# Substitutions in a three-helix minibinder against an effector-binding domain

The site poses a mixed chemical problem. Much of it is greasy and rich in proline, which rewards close packing by nonpolar side chains. Acidic residues are scattered around that surface, and stretches of exposed backbone can accept or donate hydrogen bonds. A binder has to cover the greasy part without leaving the polar groups unsatisfied.

The target is an effector-binding domain-containing protein from Propionibacteriales, and the binder is a 73-residue minibinder. All structures and outcomes here come from a structure prediction model; no assay has measured any of them.

Target sequence: MSDTTSPTYAVVRRPARPAVTVTRTVTMATLHEMADAVPPLLDWLTAHGRVPAGPPFLRYLVIDMAADMVVQAGVPVDTPVEGDEHVEPDELPAGDYLTTVHVGPYEGLYGATGALLAYAGRQGLKLDHHPSDAGDVWVSRLEWYETDLLVEPDPARWTTRLEMKLA

Starting binder sequence: MSYEERKEIFIKLKSAYKEARKEGKSFGKIDFSEYLSPEDLKDVKELFGGYEPNSILFRLTLLNLYYFYKLKR

In silico complex, binder last:
């Protein structure tokens, strides 16, 4: 068996998950700005006496690889916050999510996402998205960056959780 | 590059990032050549297959180094 390291795919029911977010329209060339948006969210939480409930995430709301995308950067919290001019209160929708964990460097995320989409197709799973003039609109499509790099500096062992809500 | 060499580079990147933030630089405007020796910058280039400061891949690394540092405080 040549694929003992093959991804494991699962459908997991998730509750509504409160978060603080920032949402921006970006392109592939400026997507990196969304990673930069997370440290200020964490600093905001600290300043308001809150701690994160889990790892940081990116959420892809509208995808068009050749044009504009709408992306959220987010930090989950245990209970809803009251936002301000800097930080949006948000909530990841409850429902069933197709999930996988990518093990390896971030360069592999594009391929891992393709494999997740292909798995959904093979299984007949209906992902919660639809085409539009602005691009492919996704209800909840998430990347969670889980590994503390100072604890695990080998990129081959990093974990990134991918989640896509089912319709 | 060895496990210990990677860890040392990540520690140096985190320290440079923290120093730049104390100086008021925005998270997206940090020029790491101002905070890293030429030798260290060479190691960063080796680790990432080149130095692409505005790549999503590099910026996710910096996010992670900052995020988990703050969680441990």
């Amino acid at each position: 068996m040549s694929d003992t390291t093959s991804p494991t795919y699962a459908v997991v029911r998730r509750p509504a998950r409160p978060a603080v977010t920032v949402t921006r329209t970006v392109t592939m060339a400026t997507l990196h700005e969304m990673a930069d948006a997370v440290p200020p969210l964490l600093d905001w939480l600290t300043a308001h006496g809150r701690v994160p409930a889990g790892p940081p995430f990116l959420r892809y709301l509208v995808i068009d690889m050749a044009a504009d995308m709408v992306v959220q950067a987010g930090v989950p919290v245990d209970t809803p916050v009251e936002g301000d001019e800097h930080v949006e209160p948000d909530e990841l929708p409850a429902g069933d999510y197709l999930t996988t964990v990518h093990v390896g460097p971030y360069e592999g995320l594009y391929g891992a996402t393709g494999a997740l989409l292909a798995y959904a197709g093979r299984q007949g799973l209906k992902l919660d998205h639809h085409p539009s003039d602005a691009g492919d609109v996704w209800v909840s499509r998430l990347e969670w960056y889980e590994t503390d790099l100072l604890v695990e500096p080998d990129p081959a062992r990093w974990t990134t959780r991918l989640e896509m809500k089912l319709a | 590059m060895s496990y210990e060499e990677r860890k040392e580079i990540f520690i140096k990147l985190k320290s440079a990032y923290k120093e730049a933030r104390k100086e008021g630089k925005s998270f997206g405007k940090i020029d790491f050549s101002e905070y890293l020796s030429p030798e260290d910058l060479k190691d960063v280039k080796e680790l990432f297959g080149g130095y692409e400061p505005n790549s999503i891949l590099f910026r996710l690394t910096l996010l992670n180094l900052y995020y988990f540092y703050k969680l441990k405080r």

On the target, L31, H32, A35, V38, P39 and L42 form a helical face beside the proline loop P52 to P56. Y106, Y145, L149, L150, P153 and W158 extend the greasy surface, while D36, D43, E146, D148 and D154 supply negative charge. The binder covers this site mainly with helix 3, helped by helix 1. The starting design is the first current lead.

## Candidate 1: L57P/K72R

Both substitutions are in binder helix 3. L57 packs against the target's Y106 and E107, and K72 forms a salt bridge with its D148. With L57P/K72R in place, the binder appears to underperform the current lead by a wide margin. The model finds no reliable placement, so the contacts cannot explain the result. K72R preserves the positive charge, and the two effects remain unseparated. The lead is unchanged.

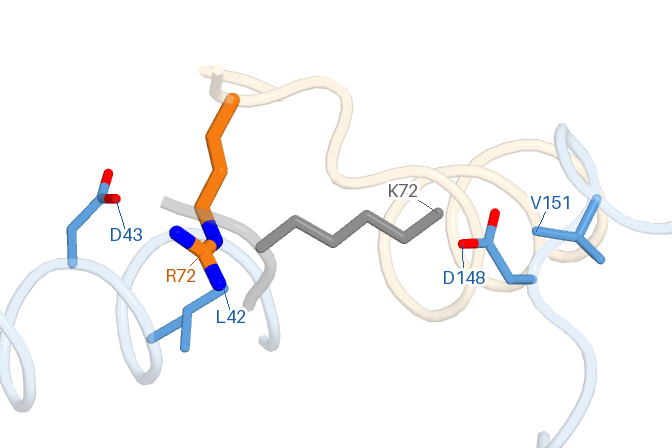
Close-up of K72R laid onto the earlier design's pose, with the old side chain gray, the new one orange and target residues L42, D43, D148 and V151 blue. Only one of the repeated predictions is pictured each time, with dashes for its possible hydrogen bonds; only those that persist from model to model count as bonds in the text.

## Candidate 2: Y3I/S55Y/L63F/F68W

In helix 1, Y3 packs on the target's P153 and its side chain hydrogen-bonds to the backbone of V151. Loop residue S55 only grazes H32. In helix 3, L63 packs on A35, V38, P39 and P56, and F68 on E146, T147 and D148. When Y3I/S55Y/L63F/F68W is introduced, the predicted complex with the target is much weaker. No dependable pose emerges. Three of the four substitutions add bulk, which may be hard to fit, but none can be singled out. The lead stays as it was.

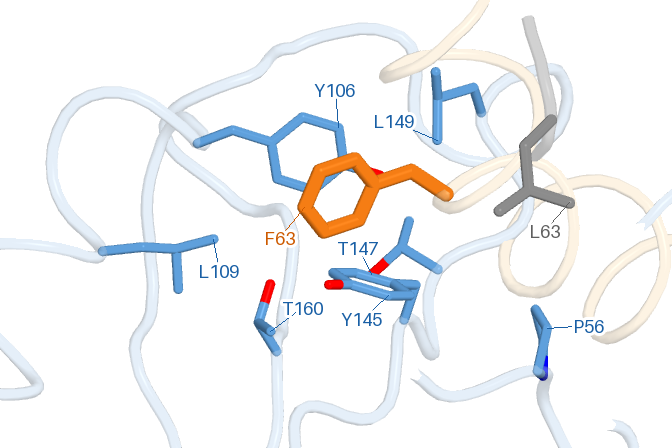
Close-up of L63F laid onto the earlier design's pose, with target residues P56, Y106, L109, Y145, T147, L149 and T160.

## Candidate 3: K45I/R59A

K45, in helix 2, has no steady target contact. R59, in helix 3, packs on the target's H32 and forms a salt bridge with D36. After K45I/R59A, the binder is expected to show a gain in affinity over the current lead. I45 still touches nothing steadily, and A59 keeps only the H32 contact. Elsewhere, R21 gains packing on P39 and F27 gains a backbone hydrogen bond to D36, while F27 loses P39 and L60 loses A35. The new bond to D36 may offset the lost salt bridge, though the contacts do not settle it. Both substitutions carry forward.

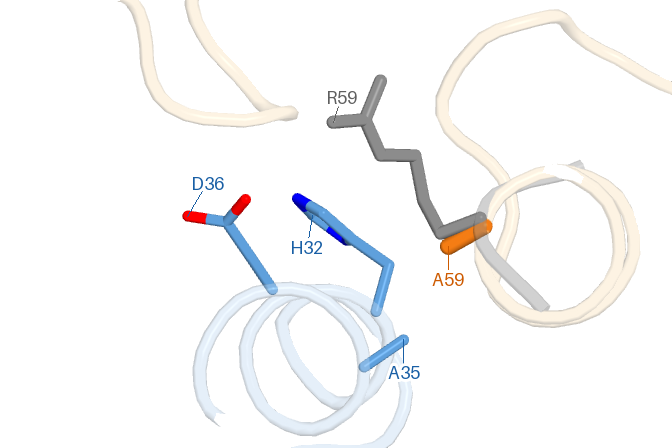
Close-up of R59A with target residues H32, A35 and D36.

## Candidate 4: T61S/N64S/L71G

All three positions are in helix 3. T61 packs on the target's L149. N64 packs on Y145 and L149, and its side chain hydrogen-bonds to the backbone of Y145 and T147. L71 packs on P52. With T61S/N64S/L71G in place, the binder appears, by prediction, to fall far short of the current lead. S61 makes only glancing contact with Y106, L149 and W158, S64 keeps just the bond to T147, and G71 touches nothing steadily. Helix 1 also loses contacts at K7, F10 and R21, though Y69 gains L150. The likely cause is lost side-chain size, shared among the three. None is kept.

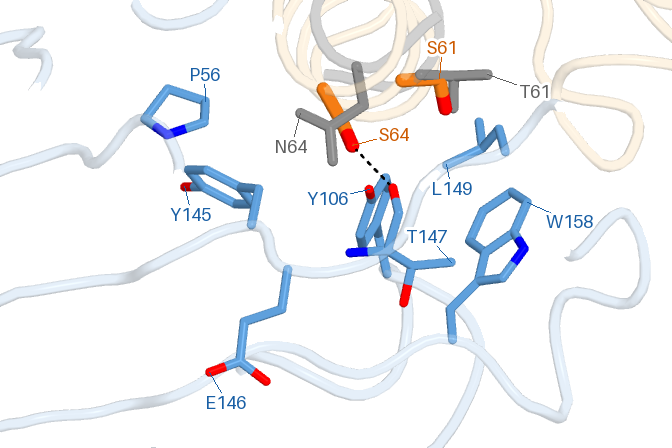
Close-up of N64S and T61S with target residues P56, Y106, Y145, E146, T147, L149 and W158.

## Candidate 5: S55A/F68H

S55 sits in the loop before helix 3 and only brushes the target's H32. F68, in helix 3, packs on P55, E146, T147 and D148. When S55A/F68H is introduced, the complex with the target is predicted to be far weaker. The model offers no trustworthy pose. Histidine is smaller and more polar than phenylalanine, so a poorer fit at position 68 is plausible, though S55A is not excluded. The lead is retained.

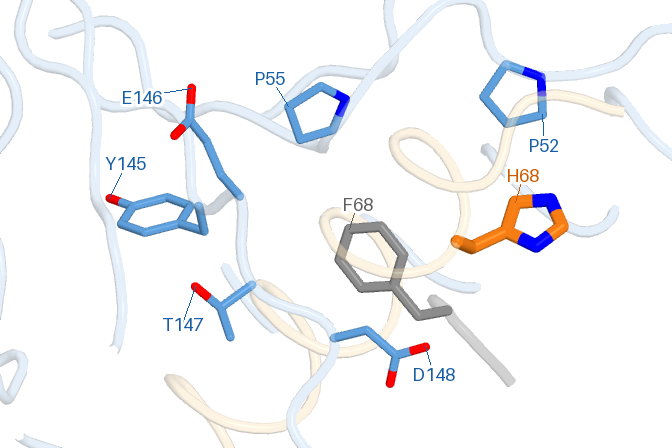
Close-up of F68H laid onto the earlier design's pose, with target residues P52, P55, Y145, E146, T147 and D148.

## Candidate 6: Y67F/K70H

Y67, in helix 3, packs on the target's V38, L42, P52, P55, P56 and V75, and its side chain hydrogen-bonds to the backbone of G54. K70, one turn along, packs on L42 and forms a salt bridge with D43. After Y67F/K70H, the binder is expected to show a large loss in affinity relative to the current lead. Its placement is too uncertain to read contacts from. Phenylalanine lacks the hydroxyl needed for the G54 bond, and histidine carries less positive charge than lysine; either could contribute. Neither substitution is adopted.

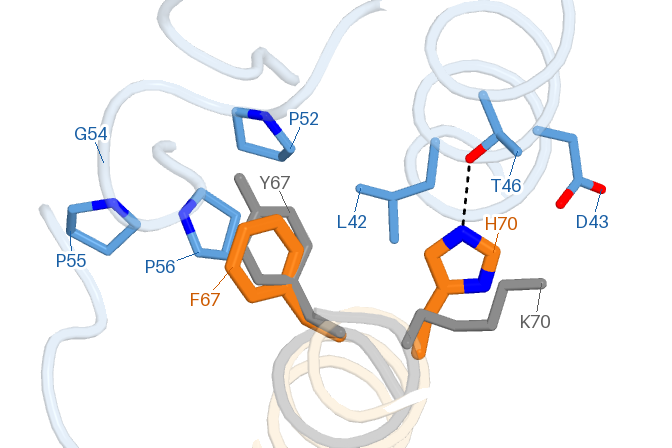
Close-up of Y67F and K70H with target residues L42, D43, T46, P52, G54, P55 and P56.

## Candidate 7: Y51L/T61I

Y51, in a loop, has no steady target contact. T61, in helix 3, packs on the target's L149. With Y51L/T61I in place, the binder appears to outbind the current lead in the model. L51 remains without steady contact, while I61 packs on Y106, L149 and W158. N54 gains a hydrogen bond to H32, whereas N64 loses its bond to the Y145 backbone and F68 loses E146. The larger, greasier side chain at position 61 probably suits this nonpolar patch, although the pair is not separated. Both substitutions join the lead.

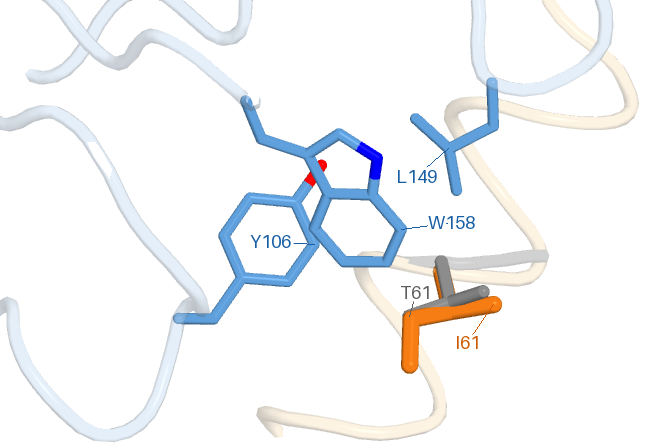
Close-up of T61I with target residues Y106, L149 and W158.

## Candidate 8: F10L/N54G

F10, in helix 1, packs on the target's L149, P153 and W158. N54, in the loop before helix 3, packs on H32 and hydrogen-bonds to it. When F10L/N54G is introduced, the predicted complex with the target is weaker. L10 keeps L149 and P153 but loses W158, and G54 merely skims A29 and H32. F27 also loses D36, despite regained contacts from N64 to the Y145 backbone and from F68 to E146. Glycine has no side chain with which to hold H32, a plausible part of the loss. The lead does not change.

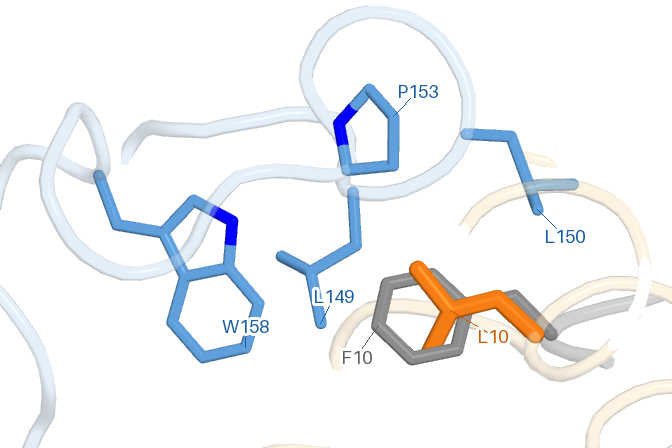
Close-up of F10L with target residues L149, L150, P153 and W158.

## Candidate 9: F48R/I56S

F48, in helix 2, lightly touches the target's E107 and W158. I56, at the start of helix 3, packs on L31 and H32. After F48R/I56S, the binder is expected to show a large loss in affinity relative to the current lead. R48 has no steady contact and S56 keeps only L31. R21 loses P39, and F27 loses both its packing and its backbone hydrogen bond at D36. Replacing two greasy side chains with polar ones probably reduces nonpolar contact, but the shares are unknown. Both are dropped.

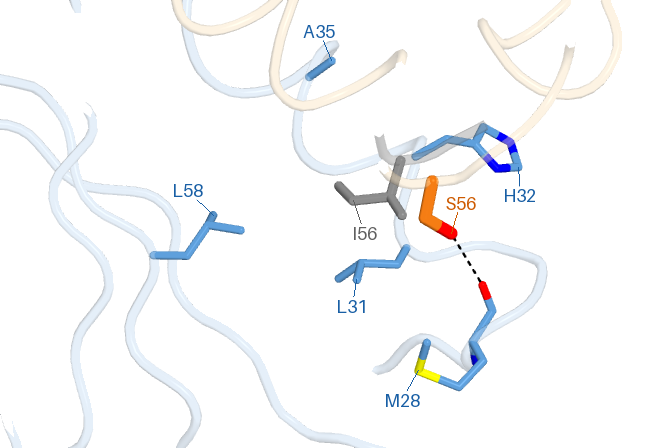
Close-up of I56S with target residues M28, L31, H32, A35 and L58.

## Candidate 10: Y3H/I56M/Y69I

Y3, in helix 1, packs on the target's P153, and I56 packs on L31 and H32. Y69, in helix 3, packs on P52, G54 and P55. With Y3H/I56M/Y69I in place, the binder appears, by prediction, to underperform the current lead. H3 and M56 preserve those packing contacts, but I69 makes no steady one. R21 loses P39, F27 loses D36 and Y66 loses L42, against a gain from F68 to E146. The lost tyrosine packing on the proline loop is a likely contributor, not a proven one. The lead stands.

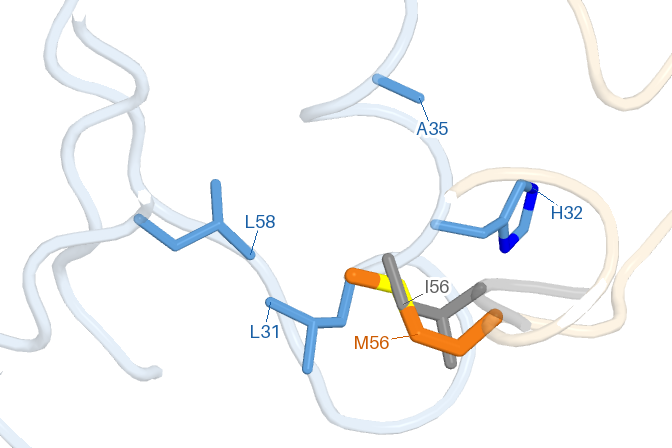
Close-up of I56M with target residues L31, H32, A35 and L58.

## Candidate 11: R6K/K7R

These neighbors lie in helix 1. R6 packs on the target's P153 and P155, and K7 on P153. When R6K/K7R is introduced, the complex with the target is predicted to be much weaker. Yet K6 gains a salt bridge with D154 while keeping P153, and the R7 side chain gains a hydrogen bond to the L150 backbone. Losses appear elsewhere: N54 leaves H32 and L63 leaves P56. Both substitutions conserve charge, and the local contacts do not explain the decline. Neither is kept.

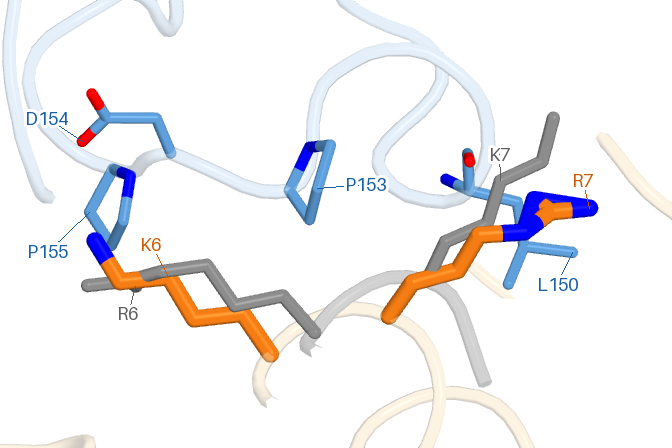
Close-up of R6K and K7R with target residues L150, P153, D154 and P155.

## Candidate 12: F10L/F48L/L57P

F10 packs on the target's L149, P153 and W158, F48 grazes E107 and W158, and L57 packs on Y106 and E107. After F10L/F48L/L57P, the binder is expected to show a gain in affinity over the current lead. L10 gives up W158, while L48 and P57 retain their predecessors' contacts. R6 gains D154, I11 gains L150 and L47 gains P155. These additions may compensate for the smaller side chain at position 10, but no single substitution earns the credit. All three carry forward.

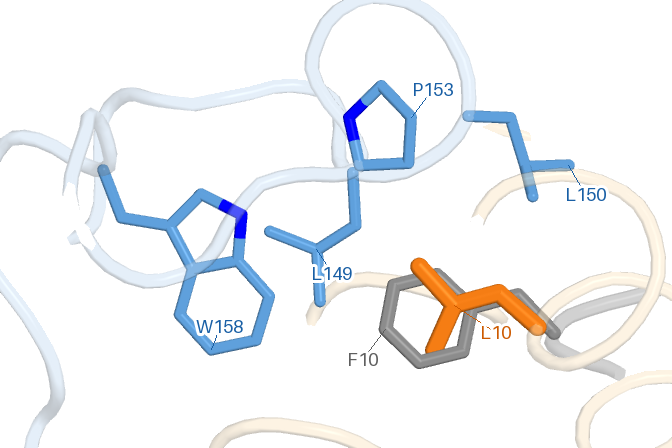
Close-up of F10L with target residues L149, L150, P153 and W158.

## Candidate 13: I11L/N54H/N64Y

I11 packs on the target's L150, and N54 makes a backbone hydrogen bond to H32. N64 packs on L149, bonds to Y106, and uses its side chain to bond to the backbone of Y145 and T147. With I11L/N54H/N64Y in place, the binder appears, in the model, to fall far behind the current lead. L11 keeps L150, but H54 has no steady contact. Y64 packs on P56, Y106, Y145 and L149 without the hydrogen bonds. K14, F27 and Y66 each lose a contact too. Extra bulk at position 64 probably does not repay the lost polar bonds, though N54H may also matter. The lead is unchanged.

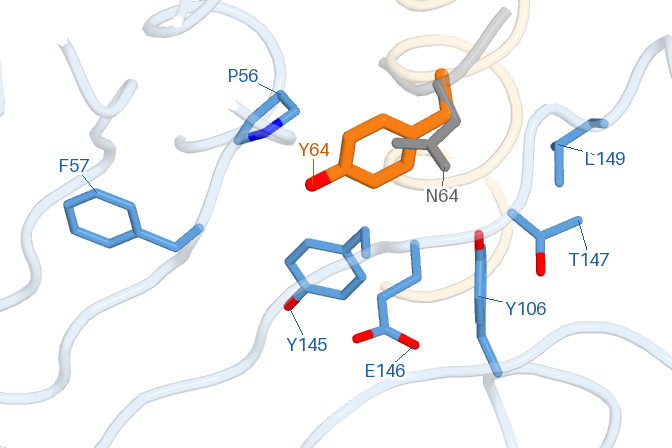
Close-up of N64Y with target residues P56, F57, Y106, Y145, E146, T147 and L149.

## Candidate 14: R6K/I56T/L63M/K72R

R6 packs on the target's P153 and D154, I56 on L31 and H32, and L63 on A35 and V38. K72 has no steady contact in this lead. When R6K/I56T/L63M/K72R is introduced, the predicted complex with the target is tighter. K6 adds a salt bridge with D154, and the T56 side chain adds a hydrogen bond to the H32 backbone. M63 also reaches P56 and Y145, while R72 pairs with D148 and packs on L150. K14 loses L150 and N54 loses its bond to H32. Better charge pairing is one plausible reason, but the four effects are not separated. All four are retained.

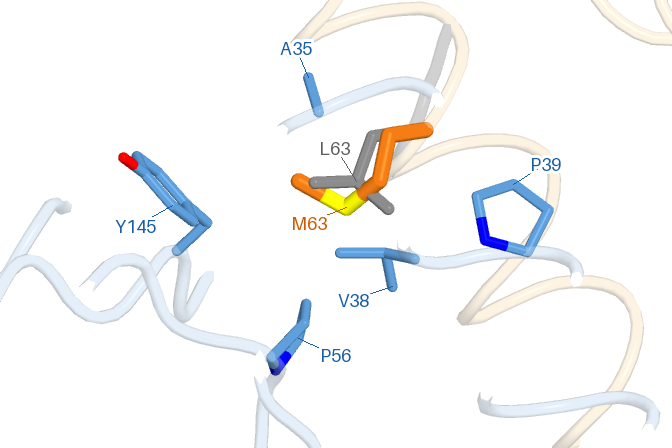
Close-up of L63M with target residues A35, V38, P39, P56 and Y145.

## Candidate 15: F27Y/M63F/F68Q

F27, in a loop, packs on the target's H32 and D36 and makes a backbone hydrogen bond to D36. M63 packs on A35, V38, P56 and Y145, and F68 on P55, P56, E146, T147 and D148. After F27Y/M63F/F68Q, the binder is expected to show a loss in affinity relative to the current lead. Y27 keeps H32 and the backbone bond, and F63 keeps all four contacts, but Q68 only skims L42 and P52. Hydrogen bonds from Y17 to D36 and from T56 to the H32 backbone also vanish. Losing the aromatic ring at position 68 is a likely contributor. None is adopted.

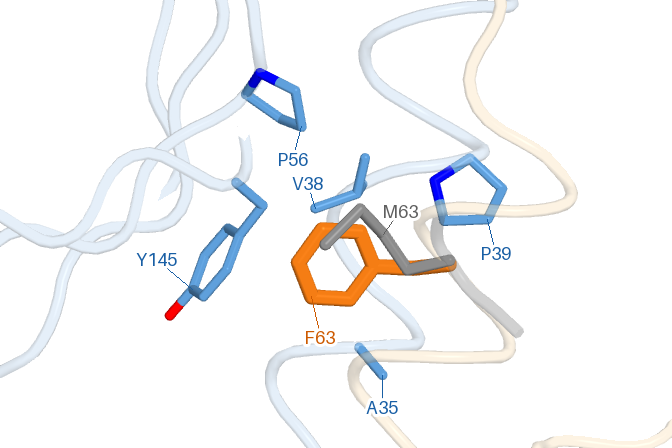
Close-up of M63F with target residues A35, V38, P39, P56 and Y145.

## Candidate 16: R21K/L65V/F68H/L71M

R21, in helix 1, packs on the target's P39 and forms a salt bridge with D36. In helix 3, L65 packs on L149 and L150, F68 on P55, P56, E146, T147 and D148, and L71 on P52. With R21K/L65V/F68H/L71M in place, the binder appears, by prediction, to underperform the current lead. K21 keeps the salt bridge but not P39, V65 and M71 keep their contacts, and H68 retains only D148. I11 loses L150. The smaller, more polar ring at position 68 probably contributes, without excluding the others. The lead remains.

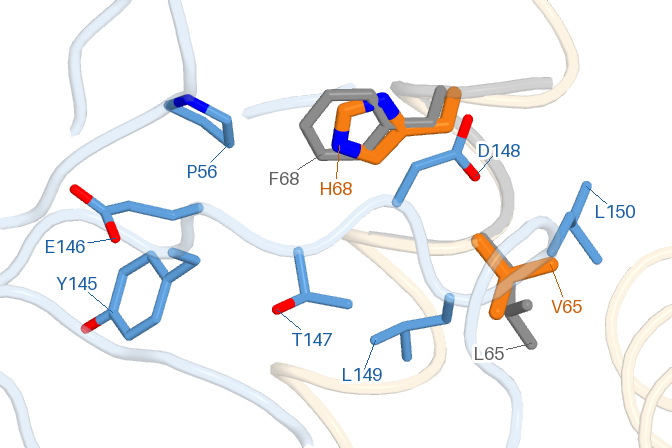
Close-up of F68H and L65V with target residues P56, Y145, E146, T147, D148, L149 and L150.

## Candidate 17: Y3F/I11K

Y3 packs on the target's P153, and its side chain hydrogen-bonds to the V151 backbone. I11 packs on L150. When Y3F/I11K is introduced, the complex with the target is predicted to be no different in strength. F3 keeps P153 but loses the hydrogen bond, K11 still packs on L150, and K70 loses T46. The tyrosine hydroxyl may therefore add little, unless I11K masks its loss. With no gain predicted, the lead is kept.

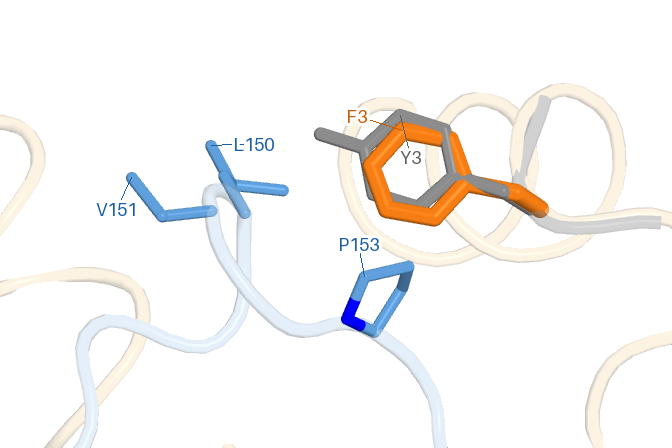
Close-up of Y3F with target residues L150, V151 and P153.

## Final design

The best design overall is candidate 14, which combines the substitutions from candidates 3, 7, 12 and 14. It is predicted to bind far better than the starting design, with a confident modelled interface.

Final binder sequence: MSYEEKKEILIKLKSAYKEARKEGKSFGKIDFSEYLSPEDLKDVIELLGGLEPNSTPFALILMNLYYFYKLRR

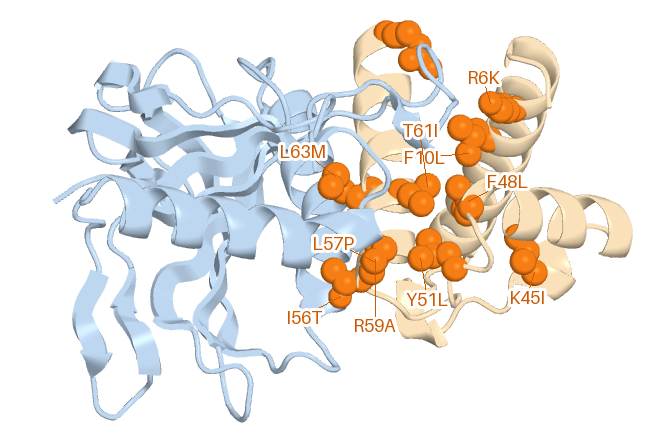
The whole final complex, with the target pale blue, the binder pale orange and the side chains that differ from the start shown as orange spheres.

## What this target wants from a binder

The predictions favor a helix 3 that carries most of the interface. At position 68, they favor phenylalanine against the target's P55 to P56 and E146 to D148: tryptophan, histidine and glutamine all occur only in weaker candidates, though always alongside other substitutions. At position 67, tyrosine combines broad packing on the proline loop with a hydrogen bond to the G54 backbone; its one replacement coincides with a large loss, shared with K70H.

Position 64 favors asparagine, whose side chain bonds to exposed target backbone; both a smaller serine and a larger tyrosine accompany large losses. Position 61 favors a greasy side chain of isoleucine's size against Y106, L149 and W158. Position 63 tolerates leucine or methionine, while phenylalanine appears only in losing combinations. Threonine at position 56 can pack on L31 and H32 and also bond to backbone.

Positive charge suits positions 6, 70 and 72, near D154, D43 and D148. It is not sufficient, however: R6K and K72R each appear in both a weaker and a stronger combination, as do F10L and L57P, so context matters. Nor is every salt bridge essential, since R59A loses one within an improved pair.

The predictions therefore advise against shrinking or polarizing the greasy contacts of helix 3, trading N64's hydrogen bonds for bulk, or replacing N54, whose glycine and histidine variants both fall in weaker candidates. Because most substitutions are tested in groups, these are preferences to test singly, not settled rules.